The target is the ArnR1-like winged helix-turn-helix domain-containing protein from a Desulfurococcaceae archaeon.

Target sequence: MMKRCIHDVVYDILLSITNAGRPLKSRVCLASNLPLDRCERLLKVMEEYGLIYSRIIEGRRVYVLTERGYQYMGIYESLRDIFPLHYKPT

Starting antibody Fv, with each chain numbered sequentially: VH: EVKLVESGGDLVKPGGSLKLSCAASGFSFSYDWMSWVRQTPDKRLEWVATISEDGSKTYYPDSVKGRFTISRDNAKNTLYLQIDSLKSEDTAIYFCARDYDGQYTDYWGQGTSVTVSS VL: DIVMTQSPATLSVTPGDRVSLSCRASQTVRITLHWYQQKSHESPRLLIKFAKFRESGIPSRFSGSGSGSDFTLSINSVEPEDVGVYYCQNMSKSTSTFGGGTKLEIK

In silico complex, binder last:
């Protein structure tokens, strides 16, 4: 098994957001299996590149996928179908 | 358990007016975009209005622009559609719909029936 | 305006069949294409969002594919409860367009 590359981590984050609806940062980062500080930095980059955005709902910051985020997931899944790799979640 | 309950559909004469209501519950109404979509007797679906979460932006197709007014009262969790200058082609079932973050429609009400007949 | 064209208008099948429903957009909509099911005497419900992403609670026999202007909804083994009308939709914040629908019925 191979360790996750950055695209695997991004996909795991995007998938966790779609499954949870509008999750808080803590839920997303728990699902990422990254240290919190690395997860926070990655979420910021993902938002900068337009894969996700955040909103304030009832005083709490939540995350939502954009169209680009769904596009990213679709491309990732297509690559996985062509060349299915198994990775070790860490 | 998201619920959307429309009311106010009626039999009306051409040129008349009608105000539809949609009571929302089970979600944070003030944070979602809302739409009205009608289904004509031939089963076609036609979008007729969209409103942003705070009511600051509204959109209509050309077919109803100027006659239809979408509005919302976030304190009452209620969506409205004012329909003026009614025409026979406005005969339809009118659905209240939630547009999740303005991206896709994930819940539809049961609809309220509007019939325009002379 | 974007025109969404669905085909066929009616599809008659036997339970267990694999079926495909087509939706064509008059210009590219990238992946912004959603599928709805409406059963008799019910309101529409969301099946598939953004071309291929199944909504929560939708059976795995439903799948979506395509991008750009040509999209397909597939049911890999039709069940009797799948009878109804299927609509595709292109949606932005400022406009929305539905296809004319495909009626699925059991022979």
């Amino acid at each position: 098994m191979m360790k996750r590359c950055i695209h695997d981590v991004v996909y795991d984050i995007l998938l966790s957001i779609t499954n949870a609806g509008r999750p808080l940062k803590s839920r997303v980062c728990l699902a990422s299996n990254l240290p919190l500080d690395r997860c926070e930095r990655l979420l910021k980059v993902m938002e900068e590149y337009g894969l996700i955005y955040s909103r304030i709902i009832e005083g709490r910051r939540v995350y939502v996928l954009t169209e680009r985020g769904y596009q990213y997931m679709g491309i990732y899944e297509s690559l996985r179908d062509i060349f299915p790799l198994h990775y070790k979640p860490t | 358990e998201v619920k959307l309950v429309e009311s106010g559909g009626d039999l009306v004469k051409p040129g008349g007016s009608l105000k539809l209501s949609c009571a929302a519950s089970g979600f944070s109404f003030s944070y979602d975009w809302m739409s009205w979509v009608r289904q004509t007797p031939d089963k076609r679906l036609e979008w007729v209005a969209t409103i942003s979460e705070d009511g600051s932006k509204t959109y209509y197709p050309d077919s109803v622009k100027g006659r239809f007014t979408i509005s919302r009262d976030n304190a009452k969790n209620t969506l409205y559609l004012q329909i003026d200058s009614l025409k026979s082609e406005d005969t339809a079932i009118y659905f209240c719909a939630r547009d999740y973050d303005g991206q896709y429609t994930d819940y539809w009400g049961q609809g309220t029936s509007v019939t325009v007949s002379s | 305006d974007i025109v969404m064209t669905q085909s066929p208008a009616t599809l008659s099948v036997t339970p267990g069949d694999r079926v495909s429903l087509s939706c064509r957009a008059s210009q590219t909509v990238r992946i912004t294409l959603h599928w709805y099911q409406q059963k008799s005497h019910e309101s529409p419900r969301l099946l598939i969002k953004f071309a291929k992403f199944r909504e929560s609670g939708i059976p795995s026999r439903f799948s979506g594919s395509g991008s750009g202007s040509d999209f397909t909804l597939s049911i890999n083994s039709v069940e009797p409860e799948d009878v109804g009308v299927y609509y595709c939709q292109n949606m932005s914040k400022s406009t929305s367009t539905f296809g004319g629908g495909t009626k699925l019925e059991i022979k």

All structures and binding outcomes here are computed predictions, not experimental measurements.

## Variant 1

We evaluate VH Asp101Lys + VH Tyr104Ser + VL Phe53Met. This binder is predicted to bind far more weakly than its parent, the starting design, and has no reliable pose. In the parent, VH Asp101 in CDR-H3 forms salt bridges with target Arg22 and Arg55, VH Tyr104 grazes target Tyr70, and VL Phe53 in CDR-L2 packs against target Tyr70 and Met73. A lysine facing two arginines probably brings repulsion, though the three effects cannot be separated.

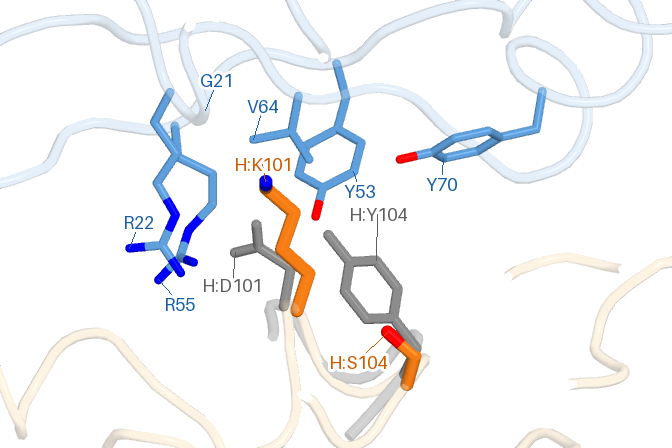
VH Asp101Lys + VH Tyr104Ser overlaid on the parent's pose near target Arg22, Arg55 and Tyr70, with old side chains gray, new ones orange and target residues blue. The close-ups each come from a single predicted structure, whose polar contacts are dashed; the discussion ignores those that don't recur across predictions.

## Variant 2

For VH Glu53His + VH Tyr100Arg + VL Arg30Asn, the predicted effect on binding is neutral, so the parent stays. VH Tyr100 stacks against and hydrogen-bonds to target Arg22; arginine makes no lasting contact, and both salt bridges to Arg22 disappear. In CDR-L1, VL Asn30 only packs against target Glu67, where arginine made a salt bridge. VH His53 rests more fully on target Arg55 than glutamate did, which may compensate.

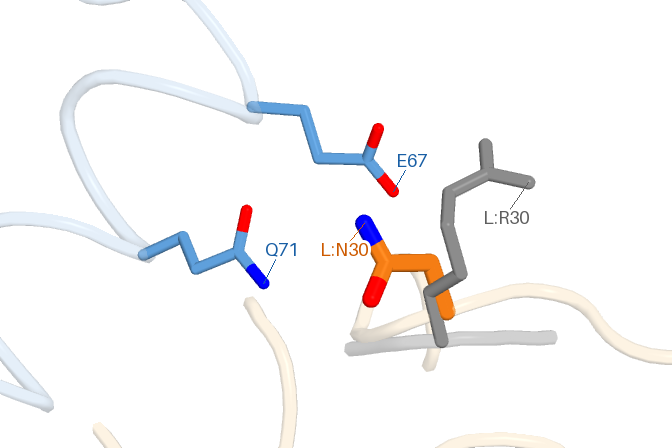
VL Arg30Asn beside target Glu67 and Gln71.

## Variant 3

Following VH Tyr100Leu + VH Tyr104Trp, the complex shows impaired predicted binding. Leucine still packs against target Arg22 but cannot hydrogen-bond to it, and VH Asp101 loses its salt bridge there. The larger VH Trp104 gains packing on target Tyr70, apparently too little to offset this.

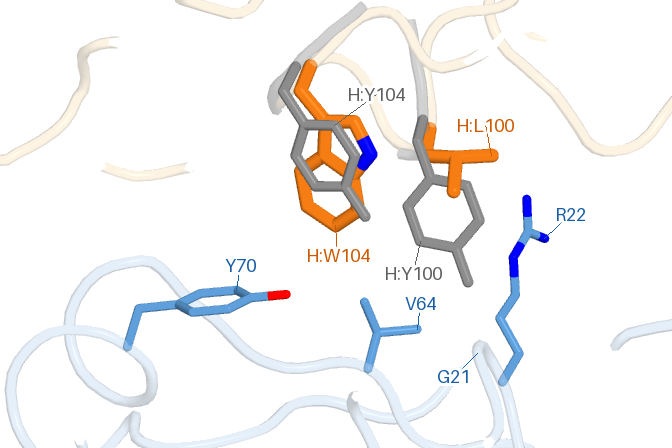
VH Tyr100Leu + VH Tyr104Trp with target Arg22 and Tyr70.

## Variant 4

With VH Asp101Ser + VL Phe50Met + VL Phe53Leu, predicted affinity is about level, and the parent is kept. Serine retains packing on target Val64 but gives up both salt bridges. VL Met50 holds target Tyr70 while losing Glu67, and VL Leu53 covers the same residues as phenylalanine. The pose shifts, and in CDR-H1, VH Ser28 and Tyr31 settle against target Arg22, perhaps making up for the losses.

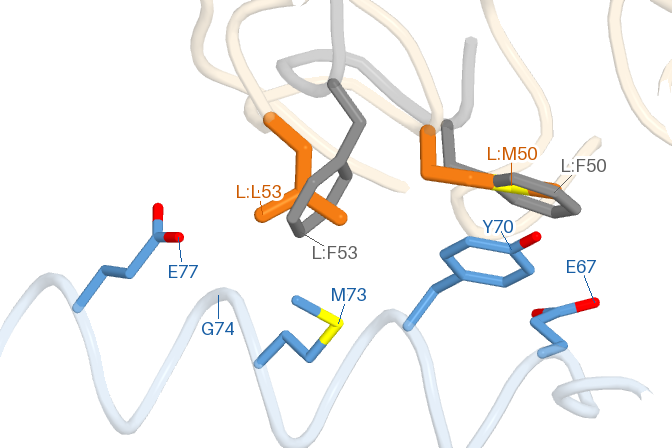
VL Phe50Met + VL Phe53Leu beside target Glu67, Tyr70 and Met73.

## Variant 5

We evaluate VH Tyr100Glu + VL Lys52Phe + VL Phe53Ile. Predicted binding is much weaker than the parent's, with no dependable pose. The mutations remove the rings lying against target Arg22 and Tyr70, along with the salt bridge from VL Lys52 to target Glu77. Glutamate might seem a natural partner for Arg22, but it does not rescue this combination.

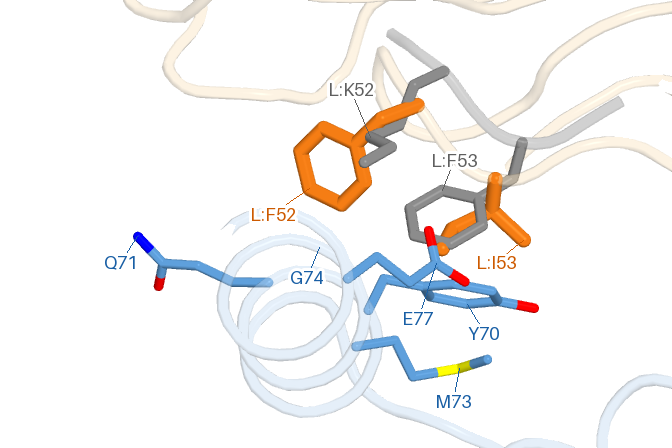
VL Lys52Phe + VL Phe53Ile near target Tyr70, Met73 and Glu77.

## Variant 6

For VH Gln103Leu + VH Tyr104His + VL Arg30Lys, the prediction is strongly unfavorable. VH Gln103 hydrogen-bonds to the backbone of target Leu65; leucine has no polar group and packs against target Thr66 instead. VH His104 remains marginal. VL Lys30 keeps the charge but loses target Glu67, and VL Thr32 loses its hydrogen bond there too. Since variant 2 tolerates losing the VL Arg30 salt bridge, the other changes probably matter.

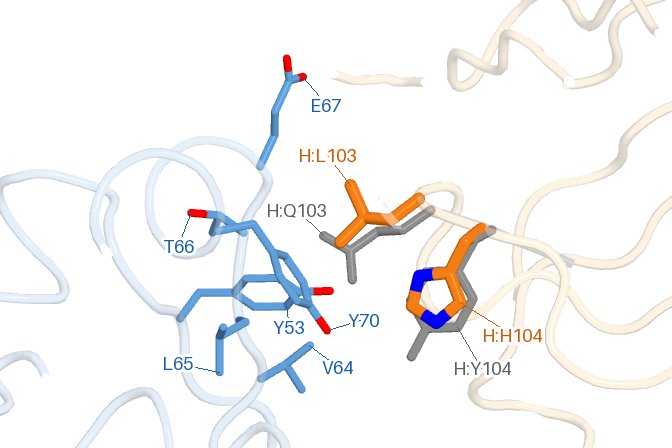
VH Gln103Leu + VH Tyr104His near target Leu65, Thr66 and Tyr70.

## Variant 7

Following VH Tyr31Glu + VL Thr32Trp + VL Phe53Asp, modelled binding is severely impaired and no trustworthy pose emerges. In the parent, VH Tyr31 packs against target Ile57 and makes hydrogen bonds involving the backbone at Arg55 and Glu58. The mutations put one acid near target Glu58, another on the largely nonpolar Tyr70 and Met73 surface, and a bulky ring against Glu67. Any of these could be costly.

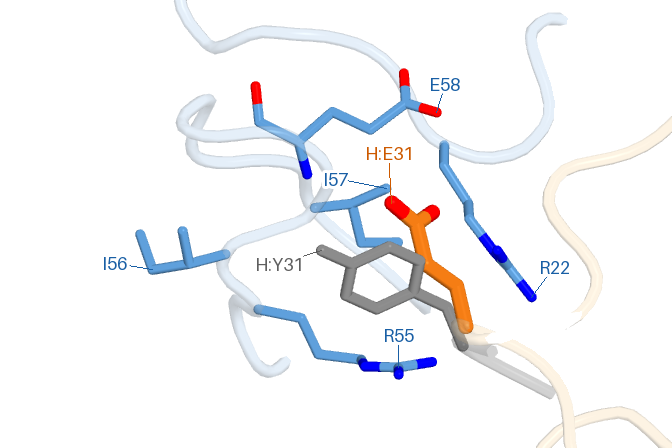
VH Tyr31Glu overlaid on the parent's pose near target Arg55, Ile57 and Glu58.

## Variant 8

With VH Asp101Leu + VL Phe50Ile + VL Phe53Leu, predicted affinity falls sharply and the pose is unresolved. Variant 4 tolerates the same VL Leu53, which points to the other two positions. Leucine at VH 101 offers the target arginines no polar partner, and branched isoleucine at VL 50 may fit target Tyr70 less well than flexible methionine.

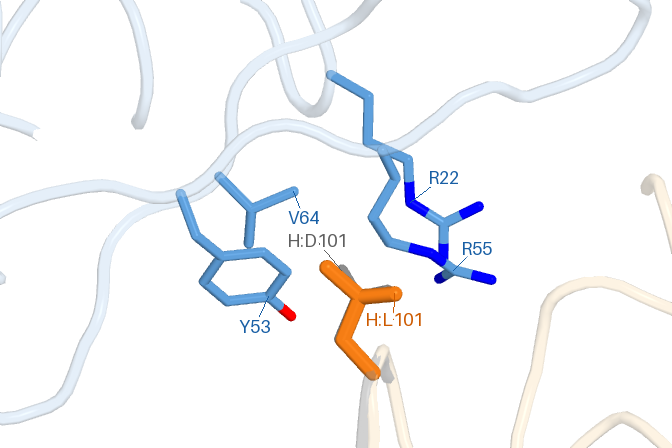
VH Asp101Leu overlaid on the parent's pose near target Arg22, Arg55 and Val64.

## Variant 9

We evaluate VH Ser30Asn + VL Thr32Ile. This binder is predicted to bind more strongly and becomes the parent. VH position 30 makes no steady contact with either side chain. At VL 32, a hydrogen bond to target Glu67 gives way to packing against it. Glutamate has a nonpolar stem that isoleucine can plausibly cover, though neither mutation is tested alone.

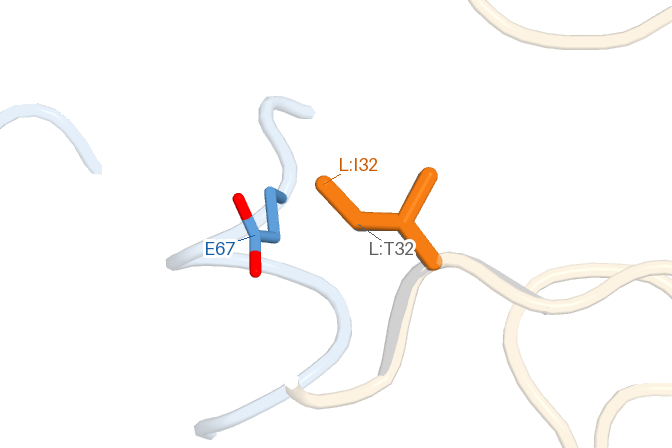
VL Thr32Ile beside target Glu67.

## Variant 10

For VH Asp101Thr + VH Gln103Gly + VL Lys49Ser, the predicted effect is very unfavorable, with no reliable pose. In the parent, VH Asp101 bridges both target arginines and hydrogen-bonds to target Tyr53, VH Gln103 holds the target Leu65 backbone, and framework VL Lys49 lies against target Tyr70. Losing a charge and two long side chains probably removes too many supports at once.

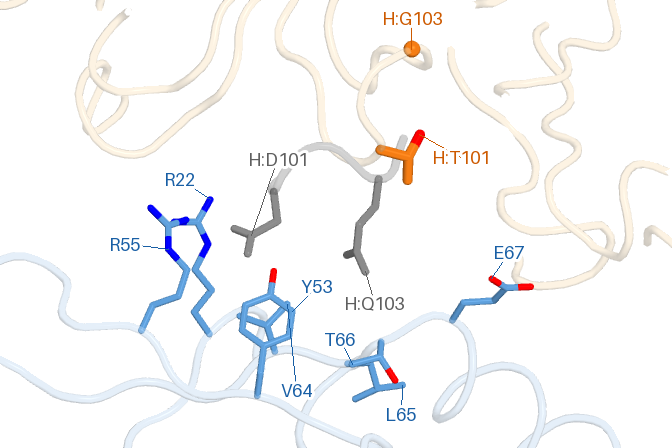
VH Asp101Thr + VH Gln103Gly overlaid on the parent's pose near target Arg22, Arg55 and Leu65.

## Variant 11

Following VH Tyr100Phe + VH Asp101Glu + VL Lys93Arg, the complex shows improved predicted binding, and all three mutations carry forward. In this parent, VH Tyr100 only packs against target Arg22, so its hydroxyl looks expendable; phenylalanine keeps that packing and adds target Gly21. Glutamate preserves the aspartate's contacts with a longer reach, while VL Arg93 in CDR-L3 just brushes target Tyr53. The gain may come from a better fit around Arg22.

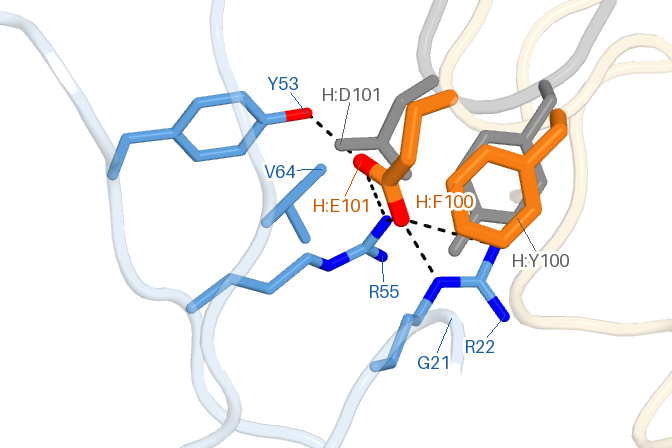
VH Tyr100Phe + VH Asp101Glu with target Gly21, Arg22 and Arg55.

## Variant 12

With VH Trp33Gly + VH Tyr104Phe + VL Glu55Ala, predicted affinity rises, making this the new parent. Neither VH 33 nor VL 55 contacts the target steadily before or after, and VH Phe104 only skims target Tyr70, as tyrosine did. Elsewhere, VL Lys49 gains a hydrogen bond to target Thr18, while VH Arg98 comes near the like-charged target Arg22. These contacts do not clearly explain the gain.

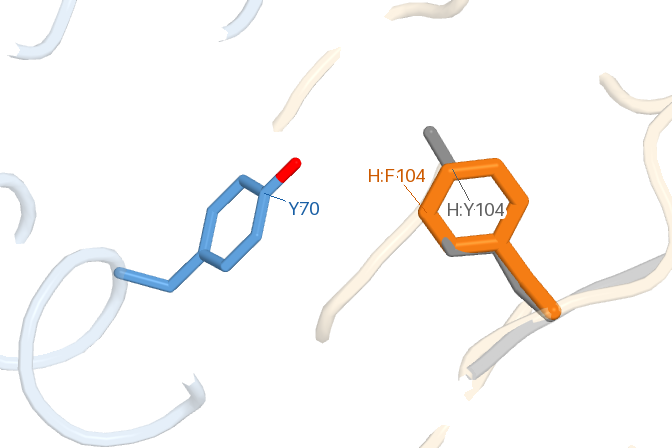
VH Tyr104Phe beside target Tyr70.

## Variant 13

We evaluate VH Phe100Ile + VH Phe104Ile. This binder is expected to bind far more weakly than the parent. VH Ile100 loses target Gly21 and scarcely reaches Arg22, while VH Ile104 leaves target Tyr70. VH Glu53 also loses its salt bridge to target Arg55. Branched side chains seem poor substitutes for these flat rings, possibly because CDR-H3 changes shape.

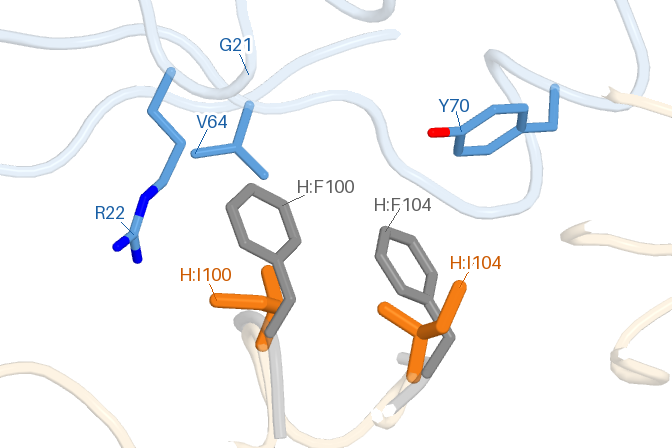
VH Phe100Ile + VH Phe104Ile near target Gly21, Arg22 and Tyr70.

## Variant 14

For VH Ser28Lys + VL Ile32Val + VL Phe50Ile, the computed effect on binding is strongly unfavorable. Lysine loses the serine's hydrogen bond to target Glu58 and forms no salt bridge in return. VL Val32 still packs against target Glu67, but VL Ile50 keeps only Tyr70, and VL Lys49 loses a hydrogen bond to target Thr18. Methionine at VL 50 also lost Glu67 in variant 4, so that contact alone is unlikely to explain the drop.

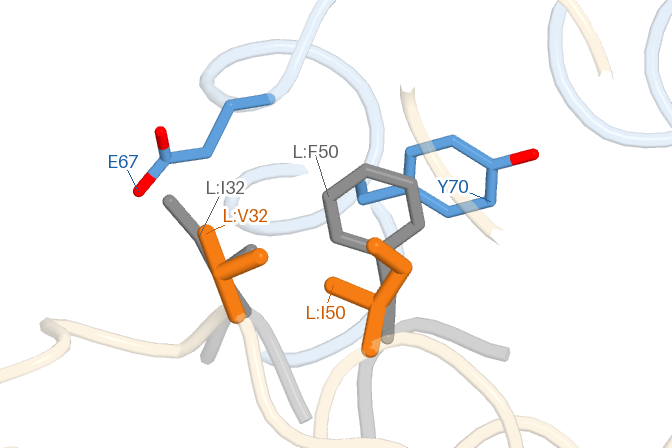
VL Ile32Val + VL Phe50Ile beside target Glu67 and Tyr70.

## Variant 15

Following VH Phe104Val + VL Phe50Trp + VL Phe53Leu, predicted binding is greatly impaired and the pose is uncertain. All three phenylalanines border target Tyr70 in the parent. Shrinking two and enlarging the third probably spoils the fit around that ring, even though every replacement is hydrophobic.

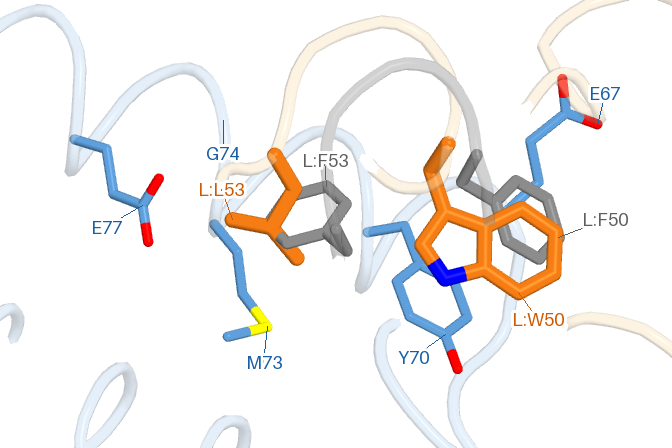
VL Phe50Trp + VL Phe53Leu near target Glu67, Tyr70 and Met73.

## Variant 16

With VH Asp32Glu + VH Gln103Arg + VL Ile32Val, predicted affinity goes down. VH Glu32 keeps the salt bridge to target Arg22, and VL Val32 keeps its packing on target Glu67. The clearest loss is at VH 103, where arginine trades the hydrogen bond to the target Leu65 backbone for several glancing contacts.

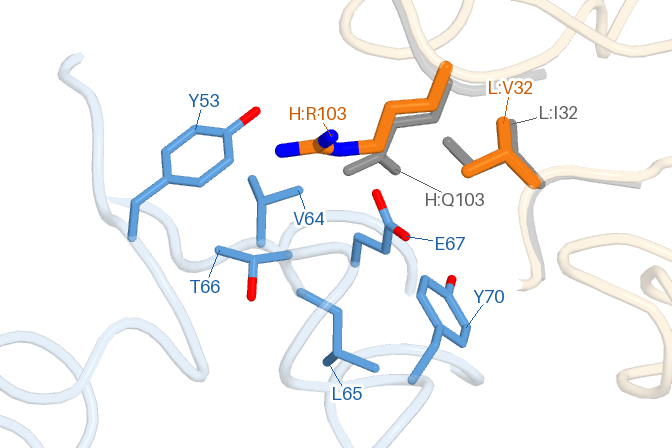
VH Gln103Arg + VL Ile32Val near target Leu65, Thr66 and Glu67.

## Variant 17

We evaluate VH Glu101Trp + VL Phe50Leu. Predicted binding is far weaker than the parent's, and no credible pose is found. Tryptophan cannot reproduce the salt bridges to target Arg22 and Arg55 and may crowd the site. Leucine also removes a ring from target Glu67 and Tyr70.

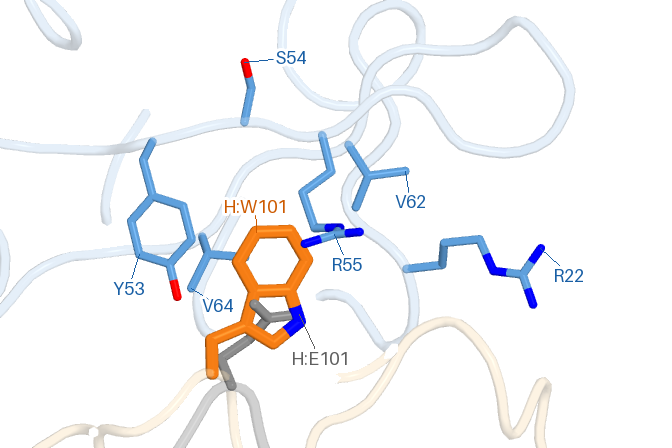
VH Glu101Trp near target Arg22, Tyr53, Arg55 and Val64.

## The resulting design

The best design is variant 12, which is predicted to bind far more strongly than the start and has a confidently modelled interface. It carries VH Ser30Asn + Trp33Gly + Tyr100Phe + Asp101Glu + Tyr104Phe and VL Thr32Ile + Glu55Ala + Lys93Arg.

Its sequence: VH: EVKLVESGGDLVKPGGSLKLSCAASGFSFNYDGMSWVRQTPDKRLEWVATISEDGSKTYYPDSVKGRFTISRDNAKNTLYLQIDSLKSEDTAIYFCARDFEGQFTDYWGQGTSVTVSS VL: DIVMTQSPATLSVTPGDRVSLSCRASQTVRIILHWYQQKSHESPRLLIKFAKFRASGIPSRFSGSGSGSDFTLSINSVEPEDVGVYYCQNMSRSTSTFGGGTKLEIK

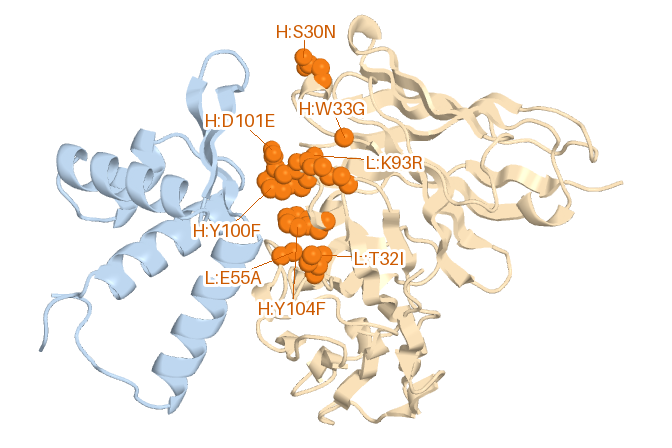
The final complex, with the target pale blue, the binder pale orange and side chains that differ from the start as orange spheres.

## What the target asks of a binder

Because mutations come in groups, these preferences are inferences. Around target Arg22 and Arg55, the predictions favor acids at VH 32, 53 and 101, with phenylalanine at VH 100 lying against Gly21 and Arg22. Serine at VH 101 and arginine at VH 100 each appear in a neutral variant, so the arrangement allows some compensation. VH Ser28 and Tyr31 hold the target around Ile57 and Glu58, and every variant that replaces VH Gln103, the partner of the Leu65 backbone, fares worse.

Along the target helix, the predictions favor isoleucines at VL 31 and 32 against Glu67, and phenylalanines at VL 50 and 53 around Tyr70, with VH Phe104 nearby. VL Arg30, Lys49 and Lys52 supply polar partners for target Glu67, Thr18 and Glu77.

The predictions argue against lysine or bulky nonpolar residues at VH 101, branched aliphatic residues at VH 100, VH 104 and VL 50, and an acid facing target Tyr70 and Met73. They favor conservative changes that keep the rings, the paired charges and the backbone hydrogen bonds.